Student: What chemical problem does this site on Wag31, a mycobacterial cell wall synthesis protein, pose?

Tutor: Acidic side chains lie among hydrophobic ones on helices and loops, so a binder must accommodate charge and nonpolar surface together. Structures and outcomes here are computed, with each effect judged by a prediction model's interface score and nothing measured in a lab.

Student: The target is: MGDGELTAEDLRNVTFEKPPWGKRGYDEKSVQDFVALAARRLDGRGHLSAEDVRAVRFNKPPFGKRGFDEQQVDALLDDIAAAIADLDA

The starting nanobody, numbered sequentially like the target, is: QVQLVETGGGLVQAGGSLRLSCATSGFVSPLARKGWYRQAPGKERELVASIIGDVRINYADSVKGRFTISRDNAKNTISLEMNSLKPDDTAVYYCNIRRGSRGGENNWGQGTQVTVSS

The predicted pose of the binder on its target:
Amino acid sequence: MGDGELTAEDLRNVTFEKPPWGKRGYDEKSVQDFVALAARRLDGRGHLSAEDVRAVRFNKPPFGKRGFDEQQVDALLDDIAAAIADLDA
Amino acid sequence: QVQLVETGGGLVQAGGSLRLSCATSGFVSPLARKGWYRQAPGKERELVASIIGDVRINYADSVKGRFTISRDNAKNTISLEMNSLKPDDTAVYYCNIRRGSRGGENNWGQGTQVTVSS
Repeated sequence: MGDGELTAEDLRNVTFEKPPWGKRGYDEKSVQDFVALAARRLDGRGHLSAEDVRAVRFNKPPFGKRGFDEQQVDALLDDIAAAIADLDA
Repeated sequence: QVQLVETGGGLVQAGGSLRLSCATSGFVSPLARKGWYRQAPGKERELVASIIGDVRINYADSVKGRFTISRDNAKNTISLEMNSLKPDDTAVYYCNIRRGSRGGENNWGQGTQVTVSS
């Protein structure tokens, strides 16, 4: 509600940086697919729980790809888990 | 831990402009709420402007049309462009970063003084 709540549109518009030079992050497709699941939950659809968000793990990207920065993705997952927990409360 | 440093405050005549910047050090979540608050002597601290991500922006009614909040992804800075300044805008301005749910972690800067003279 208001300017403080995370929304499905926020998730659909989110972007991630590449990981630091010389490091590999999380697989991009896997992260994007999961964030889409979370967005559906924030729209009032689907069954994704805060526990599911806290349990998710992503593979490294394919060889030659850098993926998304792990720290940024992990921080967003924390925000998503908290938002979903608030919905279920 | 996120550290915030405000710059750009000062003395300006009514009708003038200032641009405040907030440098962030340390990690900031992609969808954290970032904002500017202000506190005039004898008054409560009030929201001036906030931004979530790059698109969800809110302004206090008293500054709409005169102030613009923005974020520079490349430099991890949050800016407040202030135009058509009025004496009533005189206050200490604070940068704030807040996690999006549960009224979570708040991170505040030390503040920068803006003084608008007639």

The opening round makes P30->R and R33->L in its CDR1. What happens?

Tutor: The variant badly underperforms in silico, and its position on the target is uncertain. In the starting design, P30 rests against target Q72, while R33 forms a salt bridge with target D3. Leucine cannot pair with that acid, and arginine is much bulkier than proline, so either edit could be responsible.

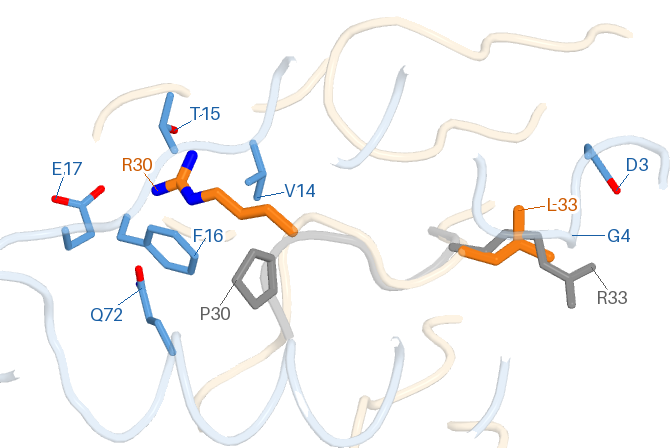
P30->R and R33->L on the earlier pose near target D3 and Q72, with old side chains gray, new ones orange and target residues blue. Only one of the repeated predictions is pictured each time, with dashes for its possible hydrogen bonds; the discussion ignores those that don't recur across predictions.

Student: What about P30->F with R56->N?

Tutor: Predicted binding is far weaker, with no reliable placement. R56 in CDR2 hydrogen-bonds to the target's E5 backbone and pairs with D10. Asparagine is shorter and neutral, although phenylalanine could also be too large for proline's spot.

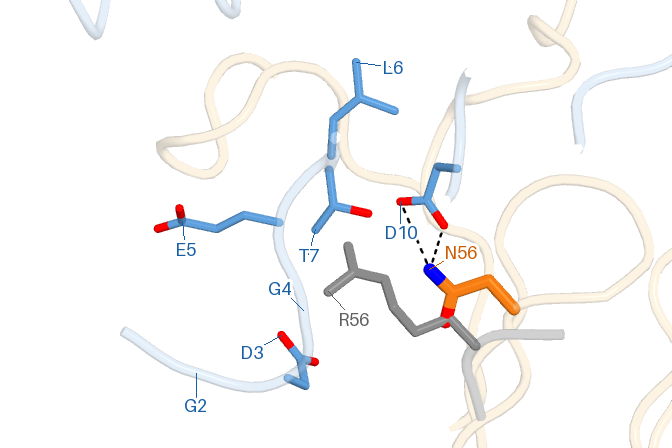
R56->N near target E5 and D10.

Student: And V28->T in CDR1 with G100->L in CDR3?

Tutor: This is far superior by the score and becomes the incumbent. G100 only grazes the target, whereas leucine lies against target G4 and L6, plausibly burying nonpolar surface. T28 adds faint contacts with target Q71, Q72 and A75, which binder F27 leaves. Binder P30 also gains target V14 and L76. Leucine is the likelier contributor, but the edits come together.

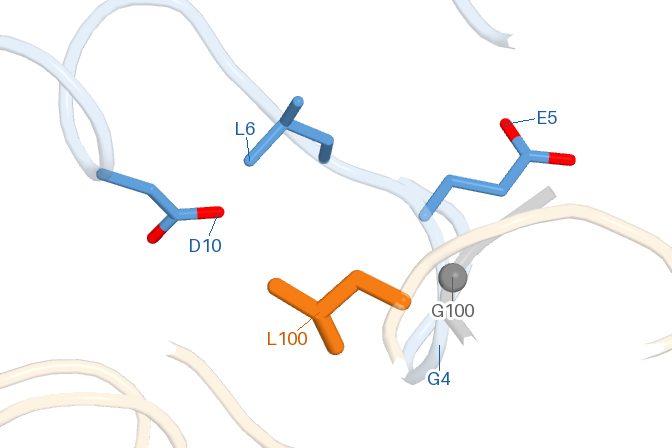
G100->L near target G4 and L6.

Student: Next come L31->H and L100->T.

Tutor: They leave predicted binding much weaker than the incumbent's, and the pose unresolved. L31 in CDR1 nestles against target D10, V14 and L76. Both edits put more polar groups where leucines meet nonpolar surface.

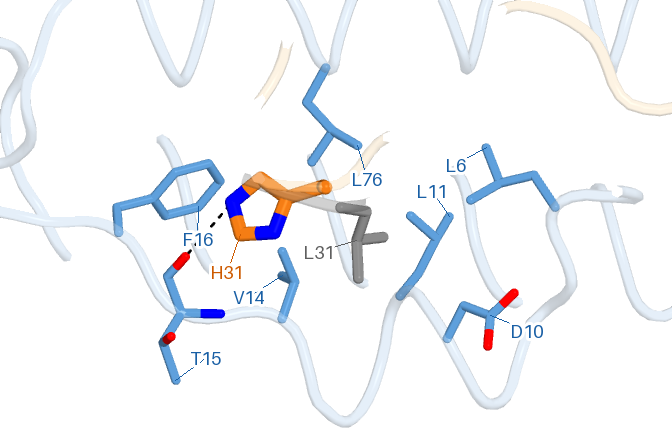
L31->H near target D10, V14 and L76.

Student: How do R33->K and V55->T fare?

Tutor: The pair outperforms the incumbent in silico, and both edits carry forward. Lysine keeps the salt bridge to target D3, with less surrounding contact. In CDR2, V55 brushes target N13, while threonine has no consistent partner. These contacts don't explain the gain.

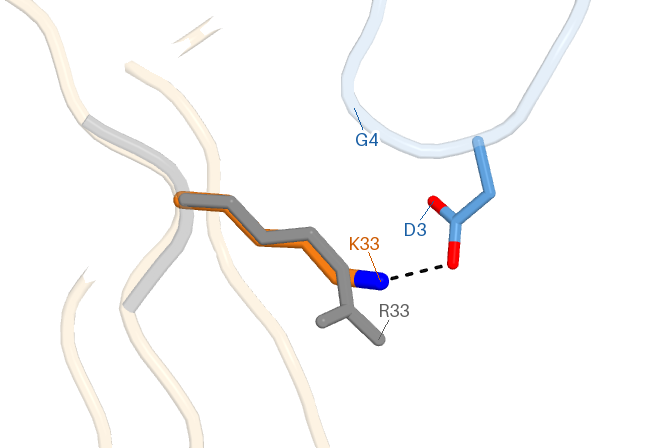
R33->K near target D3 and G4.

Student: What if P30->L and L31->P swap those neighbors?

Tutor: The swap is greatly inferior by the score and yields no dependable pose. The incumbent's P30 fits against target V14, F16, Q72 and L76, alongside L31. Composition is unchanged, so side-chain shape or proline's backbone constraint probably matters.

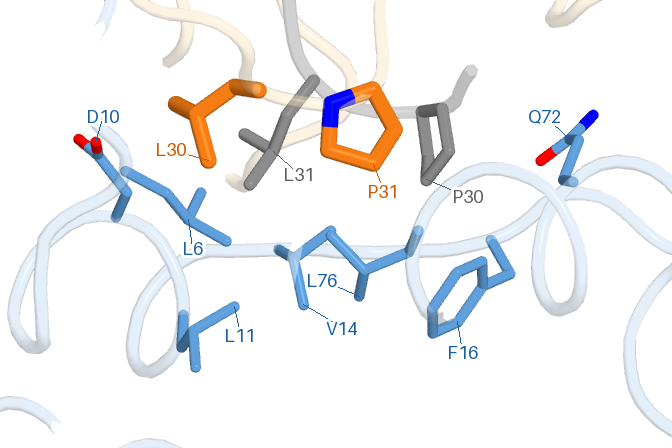
P30->L and L31->P near target V14, F16 and L76.

Student: And P30->H with S101->T?

Tutor: Predicted binding is again much weaker, and the placement is unclear. Histidine brings a larger, polar ring to proline's mostly nonpolar site. S101 in CDR3 hydrogen-bonds to target D79; threonine keeps a hydroxyl, but its methyl might crowd it.

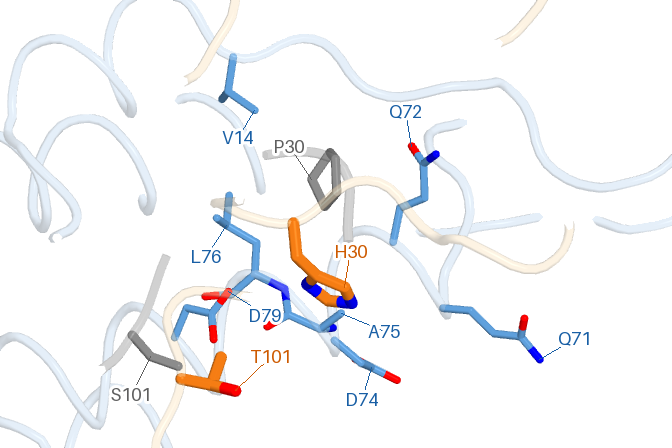
P30->H and S101->T on the earlier pose near target V14, L76 and D79.

Student: What do L31->E and I52->L do?

Tutor: They underperform heavily in silico, without a settled pose. Glutamate would put negative charge beside target D10 and the hydrophobic V14 and L76. That seems costlier than changing I52 in CDR2, which only skims target G4 and D10.

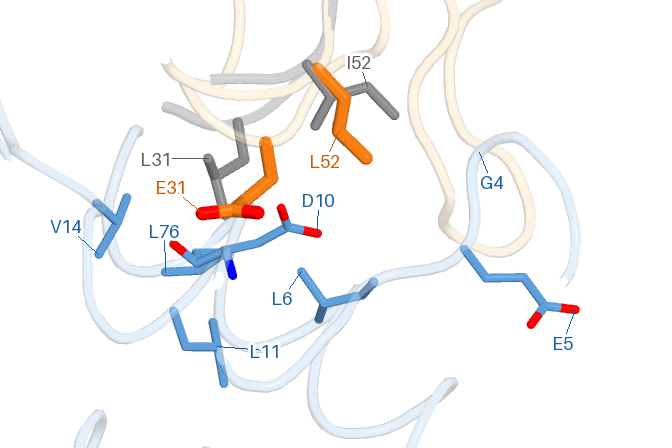
L31->E and I52->L on the earlier pose near target D10, V14 and L76.

Student: How about L31->F and R98->L?

Tutor: By the score this is far inferior, and it cannot be placed reliably. Phenylalanine is hydrophobic but may not fit leucine's space. R98 in CDR3 hardly contacts target G4, yet its charge could help near an acidic surface.

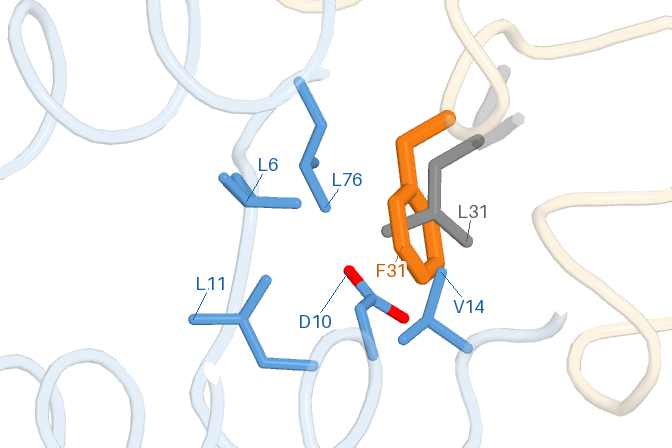
L31->F near target V14 and L76.

Student: What follows from R99->H and R102->L in CDR3?

Tutor: Much weaker predicted binding, with an uncertain pose. The incumbent's R99 forms a salt bridge with target D79, and R102 with target D86. Mostly neutral histidine and nonpolar leucine are unlikely to replace those pairings.

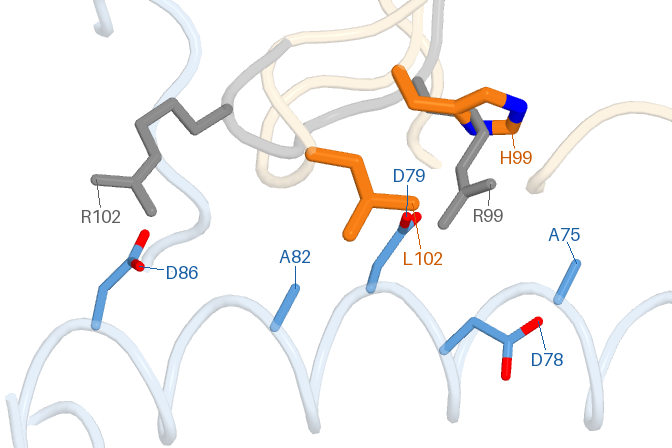
R99->H and R102->L near target D79 and D86.

Student: And R99->S with L100->G?

Tutor: The design underperforms by a wide margin in silico. Serine loses the salt bridge to target D79, and glycine keeps only glancing contact with target G4 and L6. Binder S29 gains a hydrogen bond to D79, apparently too little to compensate.

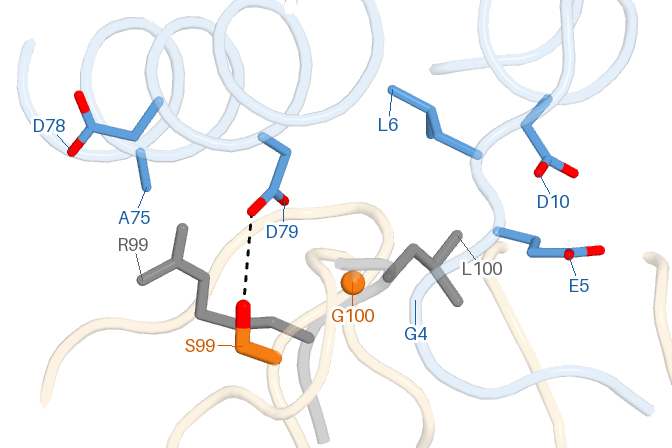
R99->S and L100->G near target G4, L6 and D79.

Student: Then R56->L with L100->R?

Tutor: That is far inferior by the score, with no trustworthy pose. Overall charge is unchanged, but target D10 loses its arginine partner while target L6 would face a charged residue. Where the charge sits appears to matter.

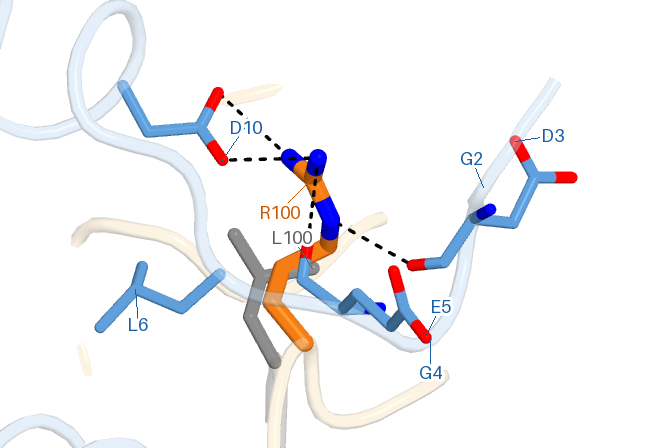
L100->R near target G4 and L6.

Student: What about R99->S together with R102->L?

Tutor: Predicted binding is far weaker. Binder S99 and S29 both hydrogen-bond to target D79, but its salt bridge is gone, and L102 drifts from target D86. Neutral hydrogen bonds seem not to make up for the lost charge pairs.

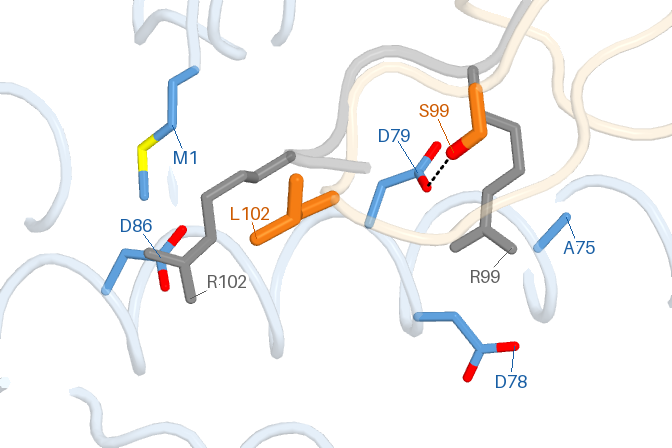
R99->S and R102->L near target D79 and D86.

Student: And N58->Y in CDR2 with R102->K?

Tutor: They are about level by the score, so the incumbent stays. Tyrosine gives up asparagine's slight contact with target D3, and lysine only grazes target D86. That salt bridge therefore looks dispensable, at least while positive charge remains nearby.

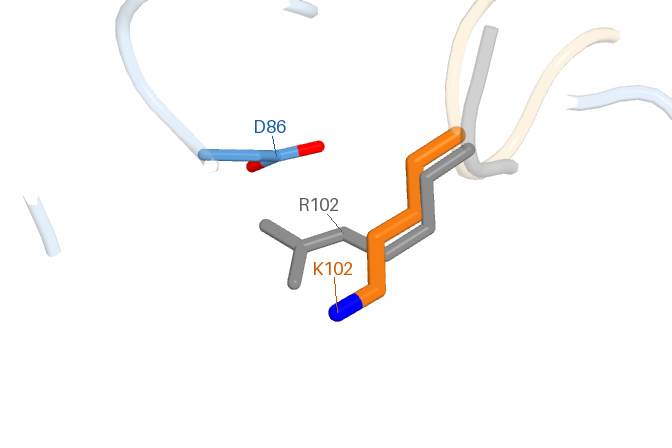
R102->K near target D86.

Student: How does I52->H with R102->V compare?

Tutor: It underperforms in silico. Histidine hydrogen-bonds to the target's E5 backbone and D10, but binder R56 loses its own bond to E5, suggesting competition. Valine touches target D86 without pairing with its charge. The new contacts may simply displace useful ones.

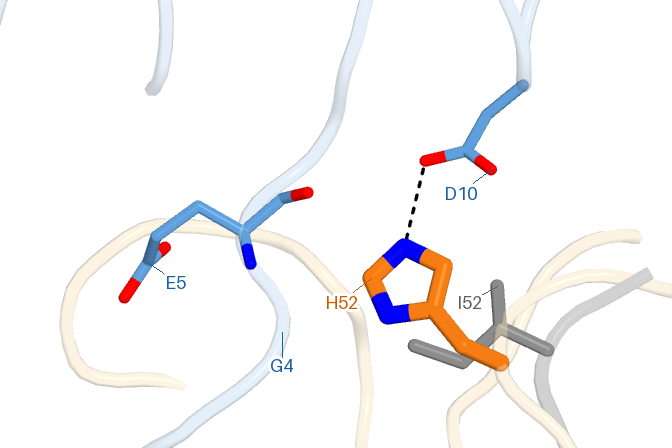
I52->H near target G4, E5 and D10.

Student: Next are P30->I and S101->K.

Tutor: Predicted binding becomes much weaker. Isoleucine keeps target V14, F16 and Q72 but loses L76. Lysine trades serine's hydrogen bond with target D79 for a salt bridge to D78, and binder R99 sits less snugly on D79. A new charge pair does not guarantee a gain.

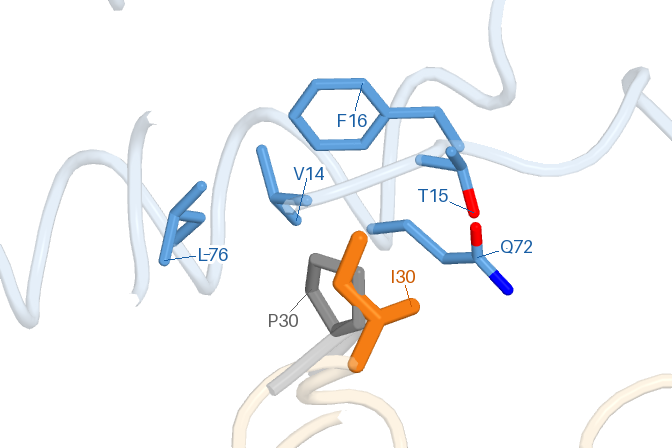
P30->I near target V14, F16, Q72 and L76.

Student: What about S29->V in CDR1 with L100->S?

Tutor: The result is far inferior by the score. Valine meets target A75, but serine hardly reaches target G4 and L6. Binder P30 loses target V14 and L76, and binder F27 regains its starting contacts even with T28 present. This suggests that L100 helps seat CDR1, though V29 may also disturb it.

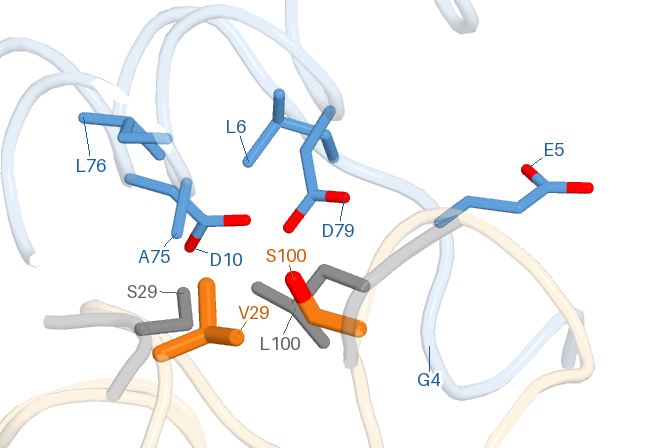
S29->V and L100->S near target G4, L6 and A75.

Student: And P30->I with R56->F?

Tutor: In silico it underperforms severely, and the pose is undetermined. Phenylalanine's side chain can neither hydrogen-bond to the target's E5 backbone nor pair with D10. The earlier isoleucine variant still has a pose, which casts suspicion on losing R56.

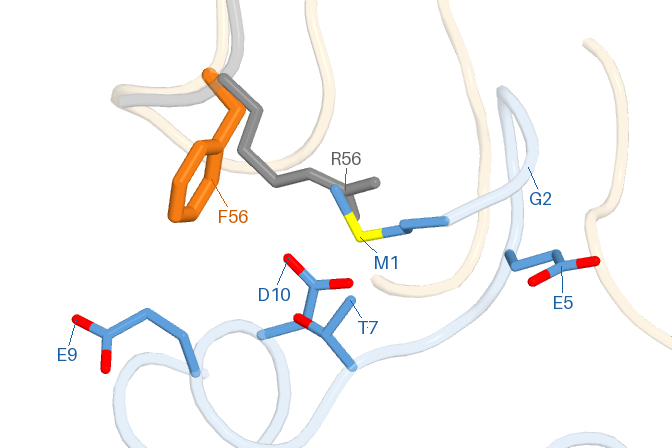
R56->F on the earlier pose near target E5 and D10.

Student: What happens with L31->N and N58->H?

Tutor: Predicted binding is far weaker, with no clear placement. Asparagine offers a polar amide where leucine covers target V14 and L76. N58 is peripheral, so losing leucine is the more plausible cause.

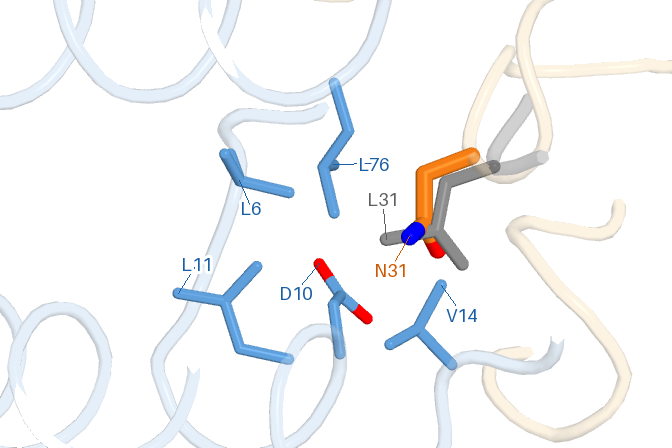
L31->N near target D10, V14 and L76.

Student: Which design is best overall?

Tutor: The one carrying V28->T, R33->K, V55->T and G100->L. It far outperforms the start in silico, with a moderately confident predicted interface: QVQLVETGGGLVQAGGSLRLSCATSGFTSPLAKKGWYRQAPGKERELVASIIGDTRINYADSVKGRFTISRDNAKNTISLEMNSLKPDDTAVYYCNIRRLSRGGENNWGQGTQVTVSS

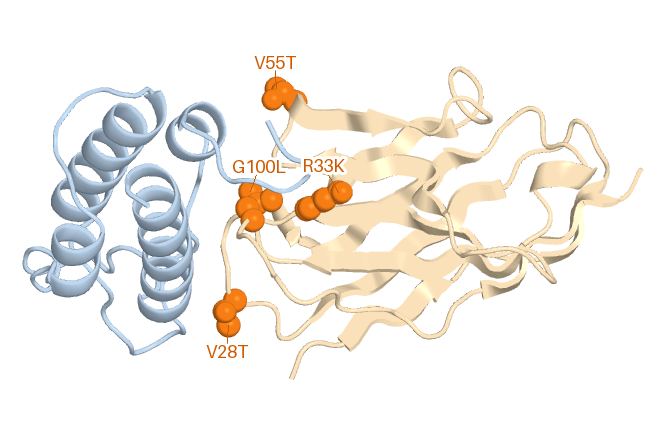
The final complex, with the target pale blue, the binder pale orange and side chains that differ from the start as orange spheres.

Student: So what does this target want from a binder?

Tutor: The predictions favor well-fitted nonpolar side chains flanked by positive charges. Binder P30 and L31 cover the target patch around V14 and L76, while L100 covers target G4 and L6. Binder K33, R56 and R99 pair with target D3, D10 and D79 respectively, and the hydroxyl of binder S101 also bonds to D79. Position 102, near target D86, appears to accept arginine or lysine.

The predictions disfavor replacing P30 or L31, even with other hydrophobic residues, putting tiny or polar residues at 100, and removing the charges that face the target's acids. Because every round pairs two edits, each positional preference remains an inference.